Biochemist: Which surface of the target, a bacterial addiction module toxin, does this antibody Fv cover?

The target sequence is: MLTIKYTKQFKKSLKKMTRQGKDLNKLFEIVSLLKSKHAIPKKNRDHALQGRYRGTIGVRELHIEPDWLLVYQIIDDELVLILVDTGSHSDLF

The starting design is: VH: EVQLVESGGGLVQPGGSLRLSCAASGFTLSDYNMNWVRQAPGKGLEWVSWIHEVTSSTYYADSVKGRFTISRDNAKNSLSLQMNSLRDEDTAVYYCARDFGPFPPDAMDVWGQGTTVTVSS VL: DIQMTQSPSSVSASVGDRVTITCRASQGIVNKVAWYQQKPGKAPKFLIYAASSLASGVPSRFSGSGSGTDFTLTISSLQPEDFATYYCLQYQGPPSTFGGGTKVEIK

The two are predicted to dock like this:
Amino acid sequence: MLTIKYTKQFKKSLKKMTRQGKDLNKLFEIVSLLKSKHAIPKKNRDHALQGRYRGTIGVRELHIEPDWLLVYQIIDDELVLILVDTGSHSDLF
Amino acid sequence: EVQLVESGGGLVQPGGSLRLSCAASGFTLSDYNMNWVRQAPGKGLEWVSWIHEVTSSTYYADSVKGRFTISRDNAKNSLSLQMNSLRDEDTAVYYCARDFGPFPPDAMDVWGQGTTVTVSS
Amino acid sequence: DIQMTQSPSSVSASVGDRVTITCRASQGIVNKVAWYQQKPGKAPKFLIYAASSLASGVPSRFSGSGSGTDFTLTISSLQPEDFATYYCLQYQGPPSTFGGGTKVEIK
């Protein structure tokens, strides 16, 4: 089990997604799988980002929906899951 | 010490309203997902409502949708349940409970002692 | 909504007996099942989460198992303090739902 942390930017972006009517249950399911280190479904296209994301290496992304992404990081030696940001491709990149 | 204490239960007539409160101590209530759970006399547990720690998004059991409203007051470190259009079926002990882990739905680890609501003519 | 069918509704047992309680989910929930113990007039006590993980301070005679739809709580050797009602809870996503309960009582 990983300890969940989230950034201030993630909180802000998630509130925006909620105001847009996004189905939070989809996000809850994915985060629960990440927390328990269960396999992420192929449809979510989980993958490592190349290089740096906002100055940080080792960041991953997945698709909650085709244009709703979750950007996250796992710090294995600390057993921490960091929810970095969420939103559309244009919001994040 | 982490503690939850419910209050505001009582006797009310059908069609009436009642507001339950749940005071949290030993932790910051707004850092946790929070639940209301009820138990009718001689019956099992029924999940009633849940509020998310970040978004404040609310969810309800079908049996109470449109009649009950979960909310929290961060300044008072308290959770509330506004119950309107009460029915005989709403007679129960009402518990507030805290999710074990942050963010996604989780099992409930800390429970209050409950407050009793009786809906009767 | 996901329904939890819990069985049996009651069981009569003696101290030292092995007791098994089951819950079946109406659809797959991976491992998002918790178990609670409740004694009359008391709030439920947290026993197990994630189908098989023991909560802090829970005796090792309690164990949980299962995945997907079929889940089991086992008490390996029943003690006097274990006579109570037990509930499963699915917490895959709101709404959460409890099973109907299993009363474990003295034979």
């Amino acid at each position: 089990m990983l300890t969940i942390k989230y950034t201030k930017q993630f909180k802000k972006s998630l509130k925006k997604m909620t105001r847009q009517g996004k189905d939070l249950n989809k996000l809850f399911e994915i985060v629960s799988l990440l927390k328990s280190k269960h396999a992420i479904p192929k449809k979510n296209r989980d993958h490592a980002l190349q290089g740096r994301y906002r100055g940080t290496i080792g960041v991953r992304e997945l698709h909650i929906e085709p244009d709703w992404l979750l950007v996250y990081q796992i710090i294995d030696d600390e057993l921490v899951l960091i929810l970095v940001d969420t939103g559309s491709h244009s919001d994040l990149f | 010490e982490v503690q939850l204490v419910e209050s505001g239960g009582g006797l009310v007539q059908p069609g009436g309203s009642l507001r339950l409160s749940c005071a949290a101590s030993g932790f910051t209530l707004s850092d946790y997902n929070m639940n209301w759970v009820r138990q009718a006399p001689g019956k099992g547990l029924e999940w009633v409502s849940w509020i998310h720690e970040v978004t404040s998004s609310t969810y309800y059991a079908d049996s109470v949708k449109g009649r009950f409203t979960i909310s929290r007051d961060n300044a008072k470190n308290s959770l509330s349940l506004q119950m309107n259009s009460l029915r005989d079926e709403d007679t129960a002990v009402y518990y507030c409970a805290r999710d074990f882990g942050p963010f996604p739905p989780d099992a409930m680890d800390v429970w209050g002692q409950g407050t009793t609501v009786t809906v009767s003519s | 909504d996901i329904q939890m069918t819990q069985s049996p509704s009651s069981v009569s047992a003696s101290v030292g007996d092995r007791v098994t309680i089951t819950c079946r989910a109406s659809q797959g929930i991976v491992n998002k099942v918790a178990w609670y113990q409740q004694k009359p007039g008391k709030a439920p006590k947290f026993l197990i989460y994630a189908a098989s993980s023991l909560a802090s301070g829970v005796p090792s005679r309690f164990s949980g198992s299962g995945s997907g739809t079929d889940f089991t709580l086992t008490i390996s050797s029943l003690q006097p303090e274990d006579f109570a009602t037990y509930y499963c809870l699915q917490y895959q996503g709101p709404p959460s739902t409890f099973g109907g309960g299993t009363k474990v009582e003295i034979k």

Structural biologist: It covers two helices and the neighboring strands, where target Y6, F10, L14, L27, F28, V31 and L83 form a hydrophobic patch with polar edges. All structures and binding outcomes here are computed, not measured. Numbering is sequential along each chain; binder residues carry VH or VL, and unprefixed residues are the target's.

Biochemist: What happens with VH P102F?

Structural biologist: That candidate scores far below the starting design, which remains the template, our best so far. The CDR-H3 proline only grazes target I4, and with phenylalanine the model cannot place the antibody reliably. Proline restricts the backbone, so it may shape the loop, or the aromatic ring may not fit.

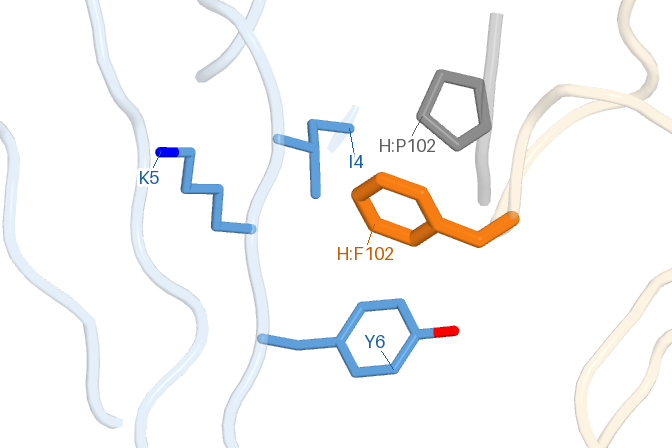
VH P102F near target I4, K5 and Y6, with the old side chain gray, the new one orange and target residues blue. In every panel, a dashed line is a polar contact in that particular model; only those that persist from model to model count as bonds in the text.

Biochemist: And VH V54I + VL V30L?

Structural biologist: It is more likely to bind, by the model, and becomes the template. In CDR-H2, isoleucine keeps valine's contacts with target Y6, K11 and L14 and adds K15. In CDR-L1, leucine reaches L33 as well as H38. VL P94 also settles against F28. Longer aliphatic side chains plausibly cover more surface, though neither change can take the credit alone.

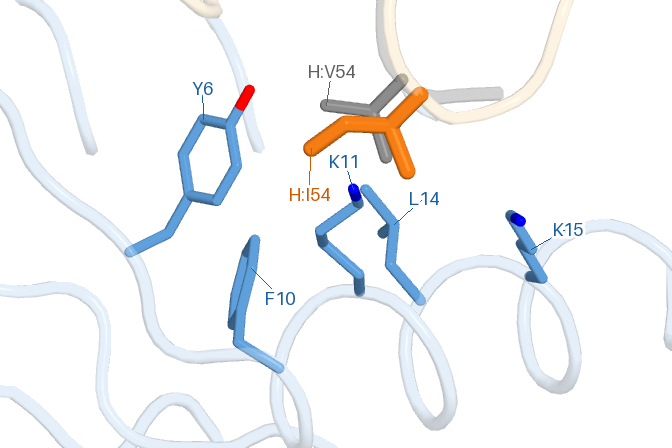
VH V54I beside target Y6, K11, L14 and K15.

Biochemist: How does VH I54Y + VH F103I fare?

Structural biologist: It scores far below the template, with no dependable binding geometry. VH F103 in CDR-H3 originally spans the hydrophobic patch, while VH I54 lies against target Y6 and the first helix. Isoleucine may underfill the ring's space, tyrosine may crowd the helix, or both.

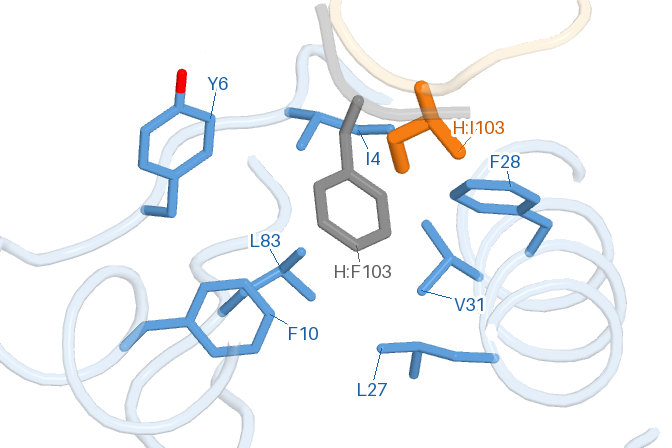
VH F103I, laid onto the template's pose, among target Y6, F10, L27, F28, V31 and L83.

Biochemist: What about VL L30V + VL P94S?

Structural biologist: The model makes this candidate less likely to bind. Valine keeps target H38 but loses L33, and serine in CDR-L3 trades proline's packing against F28 for a glancing contact with N25. A new hydrogen bond from VL K32 to S36 apparently does not repay the lost nonpolar contact.

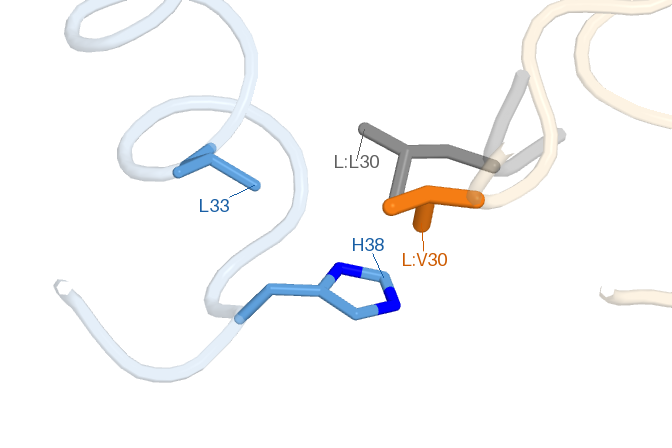
VL L30V beside target L33 and H38.

Biochemist: What does VH P104L do?

Structural biologist: It scores above the template and replaces it. Leucine keeps proline's contacts with target I4, F28 and V31 and extends to S32, which also gains a hydrogen bond from VL K32. Fuller coverage of the patch seems to outweigh the losses: the salt bridge from VH D106 to K35, and the packing of VH Y59 against F28 and VL L30 against H38.

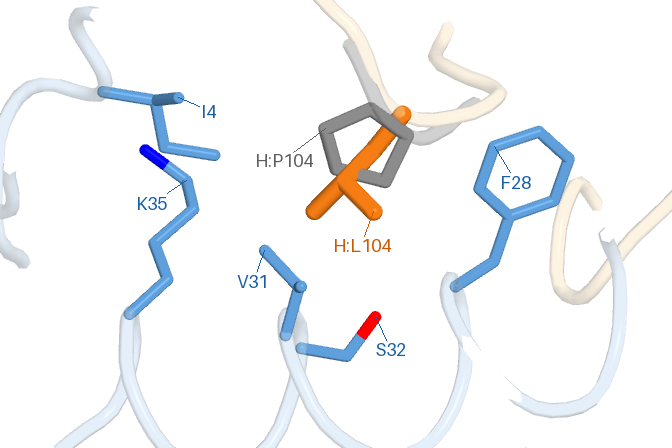
VH P104L among target I4, F28, V31, S32 and K35.

Biochemist: And VH T55N + VL G93I?

Structural biologist: Binding is less likely, by the model. Threonine rests against target L14, T18 and L24, whereas the more polar asparagine only brushes K15. The VL K32 hydrogen bond also goes. VL position 93 makes no lasting contact either way, but replacing glycine could strain its loop, so either change may be responsible.

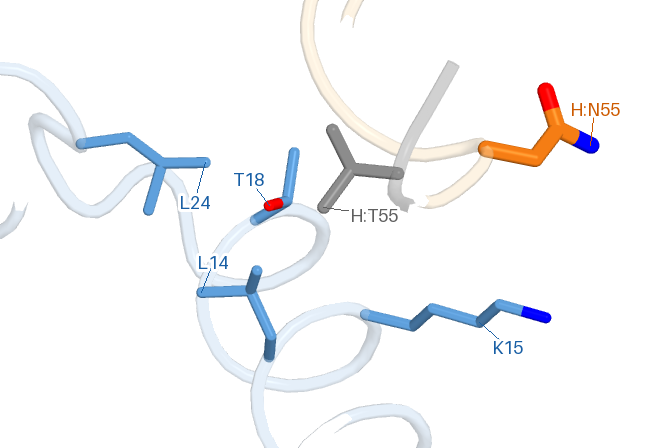
VH T55N near target L14, K15, T18 and L24.

Biochemist: How about VH L104S?

Structural biologist: This scores below the template. Serine touches target F28 and hydrogen-bonds to its backbone, but gives up I4, V31 and S32. The VH D106 salt bridge returns without rescuing the candidate, suggesting that nonpolar coverage is worth more here than these polar contacts.

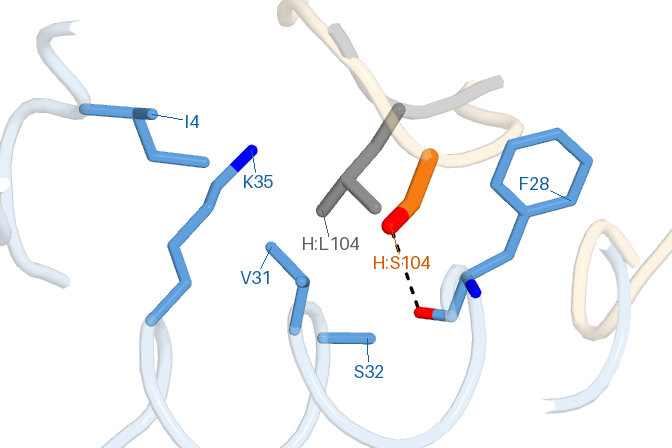
VH L104S among target I4, F28, V31, S32 and K35.

Biochemist: What comes of VL Q92L?

Structural biologist: It scores about level, so the template stays. Neither side chain holds a contact with the target, leaving the added hydrophobicity no evident partner. The VL K32 hydrogen bond to S32 disappears at no clear cost.

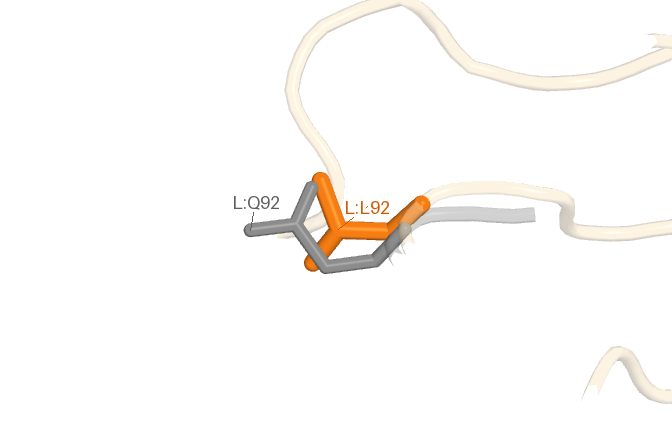
VL Q92L, with no target residue close enough to draw.

Biochemist: And VH S56G + VL K32H?

Structural biologist: By the model it is about as likely to bind, and it is not carried forward. VH position 56 has no stable target contact before or after. Histidine merely skims target S32, again suggesting that lysine's hydrogen bond is dispensable.

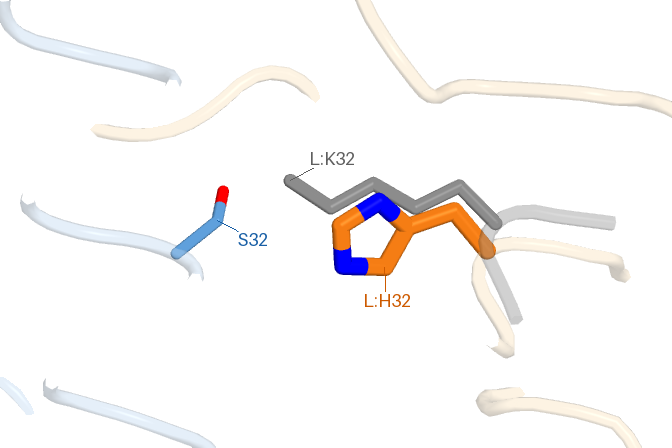
VL K32H beside target S32.

Biochemist: Where does VH I54V + VH L104S land?

Structural biologist: Far below the template. Valine keeps target Y6 and K11 but loses L14 and K15, serine hardly reaches F28 and V31, and VH E53 stops packing against Y6. The drop exceeds that with serine alone, so isoleucine's extra carbon seems to matter, at least in this background.

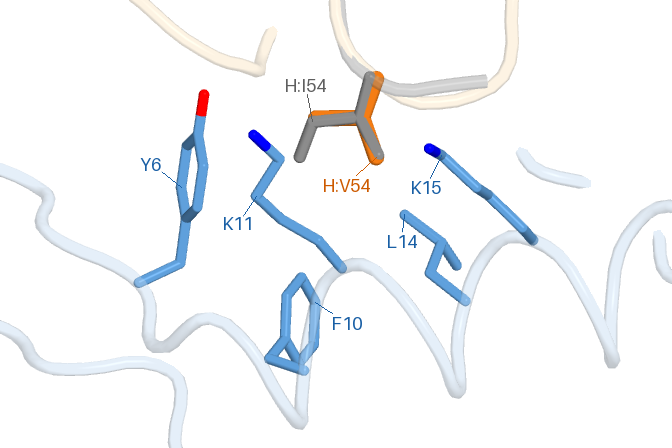
VH I54V beside target Y6, K11, L14 and K15.

Biochemist: What about VH T55A?

Structural biologist: It roughly ties with the template, which stays. Alanine still meets target L14 and T18, though not L24, while VH I54 loses K15 and VH F103 gains I4. A small side chain appears sufficient here, even without a hydroxyl.

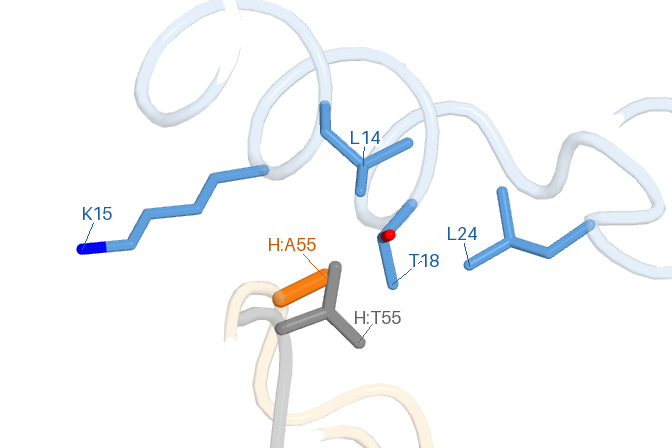
VH T55A near target L14, T18 and L24.

Biochemist: And VL P94S by itself?

Structural biologist: Predicted binding is essentially unchanged, and proline is retained. In this template it only grazes target N25; serine loses that touch, while VH Y59 gains a hydrogen bond to N25. This hints that VL L30V caused the earlier paired loss, but proline contacted F28 in that template, so the comparison is imperfect.

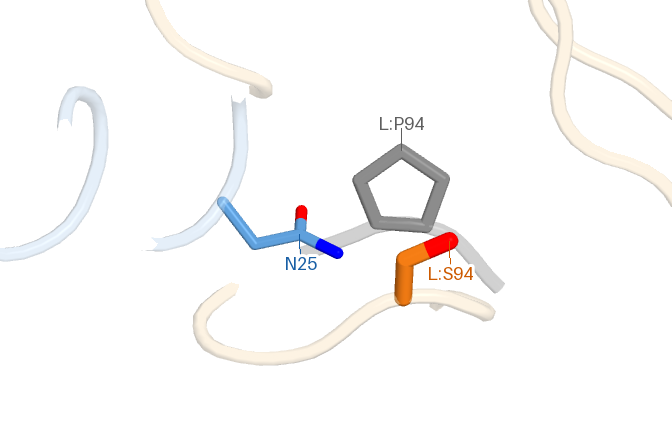
VL P94S near target N25.

Biochemist: How does VH T55H + VL G93Q compare?

Structural biologist: It scores below the template. Histidine loses threonine's contacts with target L14, T18 and L24, and glutamine just brushes N25. VH Y59 engages N25, but the packing of VH E53 against Y6 and the VL K32 hydrogen bond are lost. Larger polar residues may fit VH position 55 poorly, although both examples also replace VL G93.

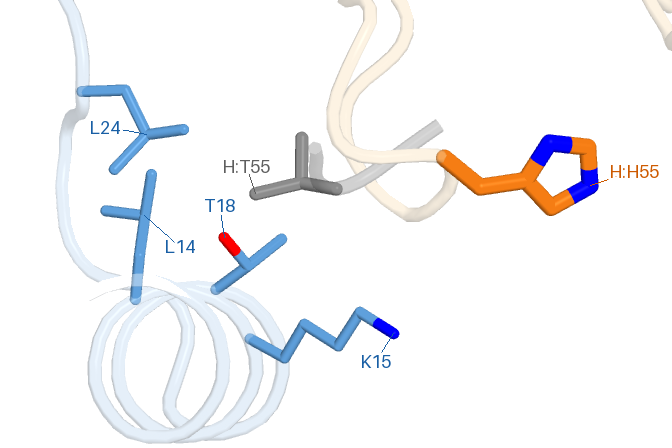
VH T55H near target L14, K15, T18 and L24.

Biochemist: What happens with VL L30I?

Structural biologist: The candidate is about as likely to bind, by the model, so leucine stays. In this template leucine has no persistent target contact, and its isomer only skims L33 and H38, probably too lightly to matter.

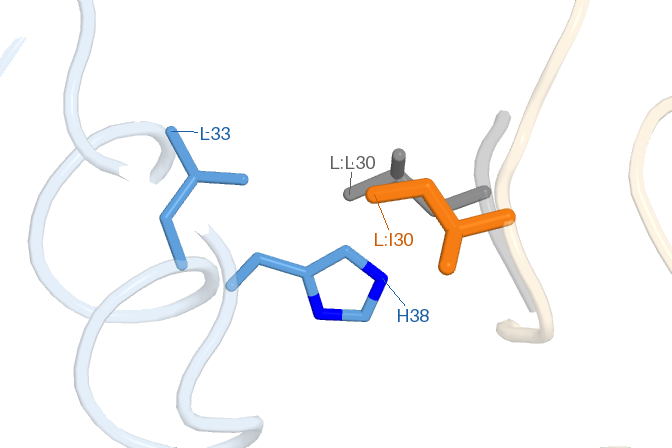
VL L30I beside target L33 and H38.

Biochemist: And VH L104T + VL K32N?

Structural biologist: It scores on a par with the template and is not adopted. Threonine keeps target F28 and V31 but loses I4 and S32, and asparagine reduces lysine's hydrogen bond with S32 to a faint touch. Meanwhile VH F103 picks up I4, and VL L30 meets S32 and L33. Those gains may compensate, and threonine's methyl group may preserve packing that serine cannot.

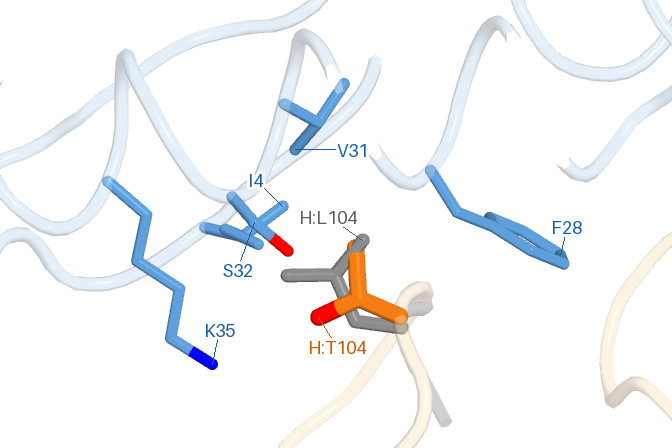
VH L104T among target I4, F28, V31 and S32.

Biochemist: What does VH Y59F do?

Structural biologist: It scores much the same, leaving the template in place. Tyrosine lightly touches target L24 and N25, and phenylalanine only N25, so the hydroxyl seems to contribute little at this edge.

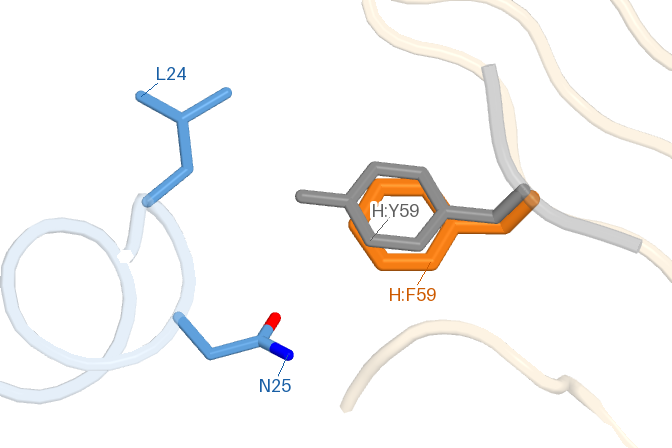
VH Y59F near target L24 and N25.

Biochemist: Which design is best overall?

Structural biologist: The one carrying VH V54I + VH P104L + VL V30L. By the model it is far more likely to bind than the starting design, and its interface is predicted with confidence.

Its sequence is: VH: EVQLVESGGGLVQPGGSLRLSCAASGFTLSDYNMNWVRQAPGKGLEWVSWIHEITSSTYYADSVKGRFTISRDNAKNSLSLQMNSLRDEDTAVYYCARDFGPFLPDAMDVWGQGTTVTVSS VL: DIQMTQSPSSVSASVGDRVTITCRASQGILNKVAWYQQKPGKAPKFLIYAASSLASGVPSRFSGSGSGTDFTLTISSLQPEDFATYYCLQYQGPPSTFGGGTKVEIK

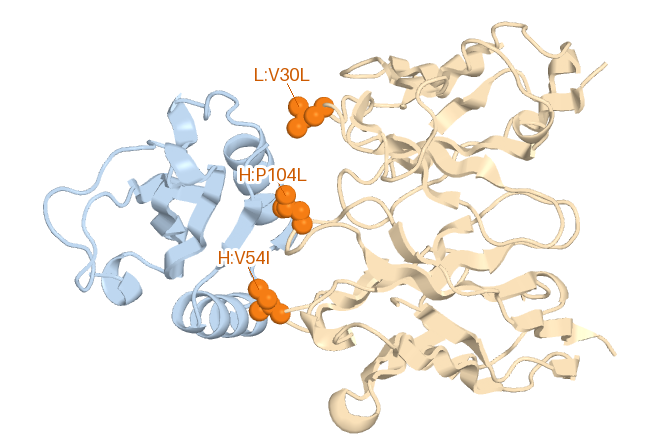
The whole final complex, with the target pale blue, the binder pale orange and side chains that differ from the start as orange spheres.

Biochemist: So what does this target want from a binder?

Structural biologist: The predictions favor nonpolar coverage of its hydrophobic patch. Aromatic VH F103 occupies the center, although no candidate changes it alone, and VH W50, VH H52 and VH P105 surround target F28. Leucine is favored at VH 104, against I4, F28, V31 and S32, with threonine tolerated in one pairing. Isoleucine suits VH 54, against Y6 and the first helix, while VH E53 hydrogen-bonds to Y6. Small threonine or alanine fits VH 55, and leucine or isoleucine serves at VL 30.

Polar contacts with target S32 and K35 appear expendable. The predictions argue against phenylalanine in place of VH P102 and against serine at VH 104. Less certainly, because the changes come in pairs, they also disfavor shrinking VH F103, tyrosine at VH 54, larger polar residues at VH 55 and replacing VL G93.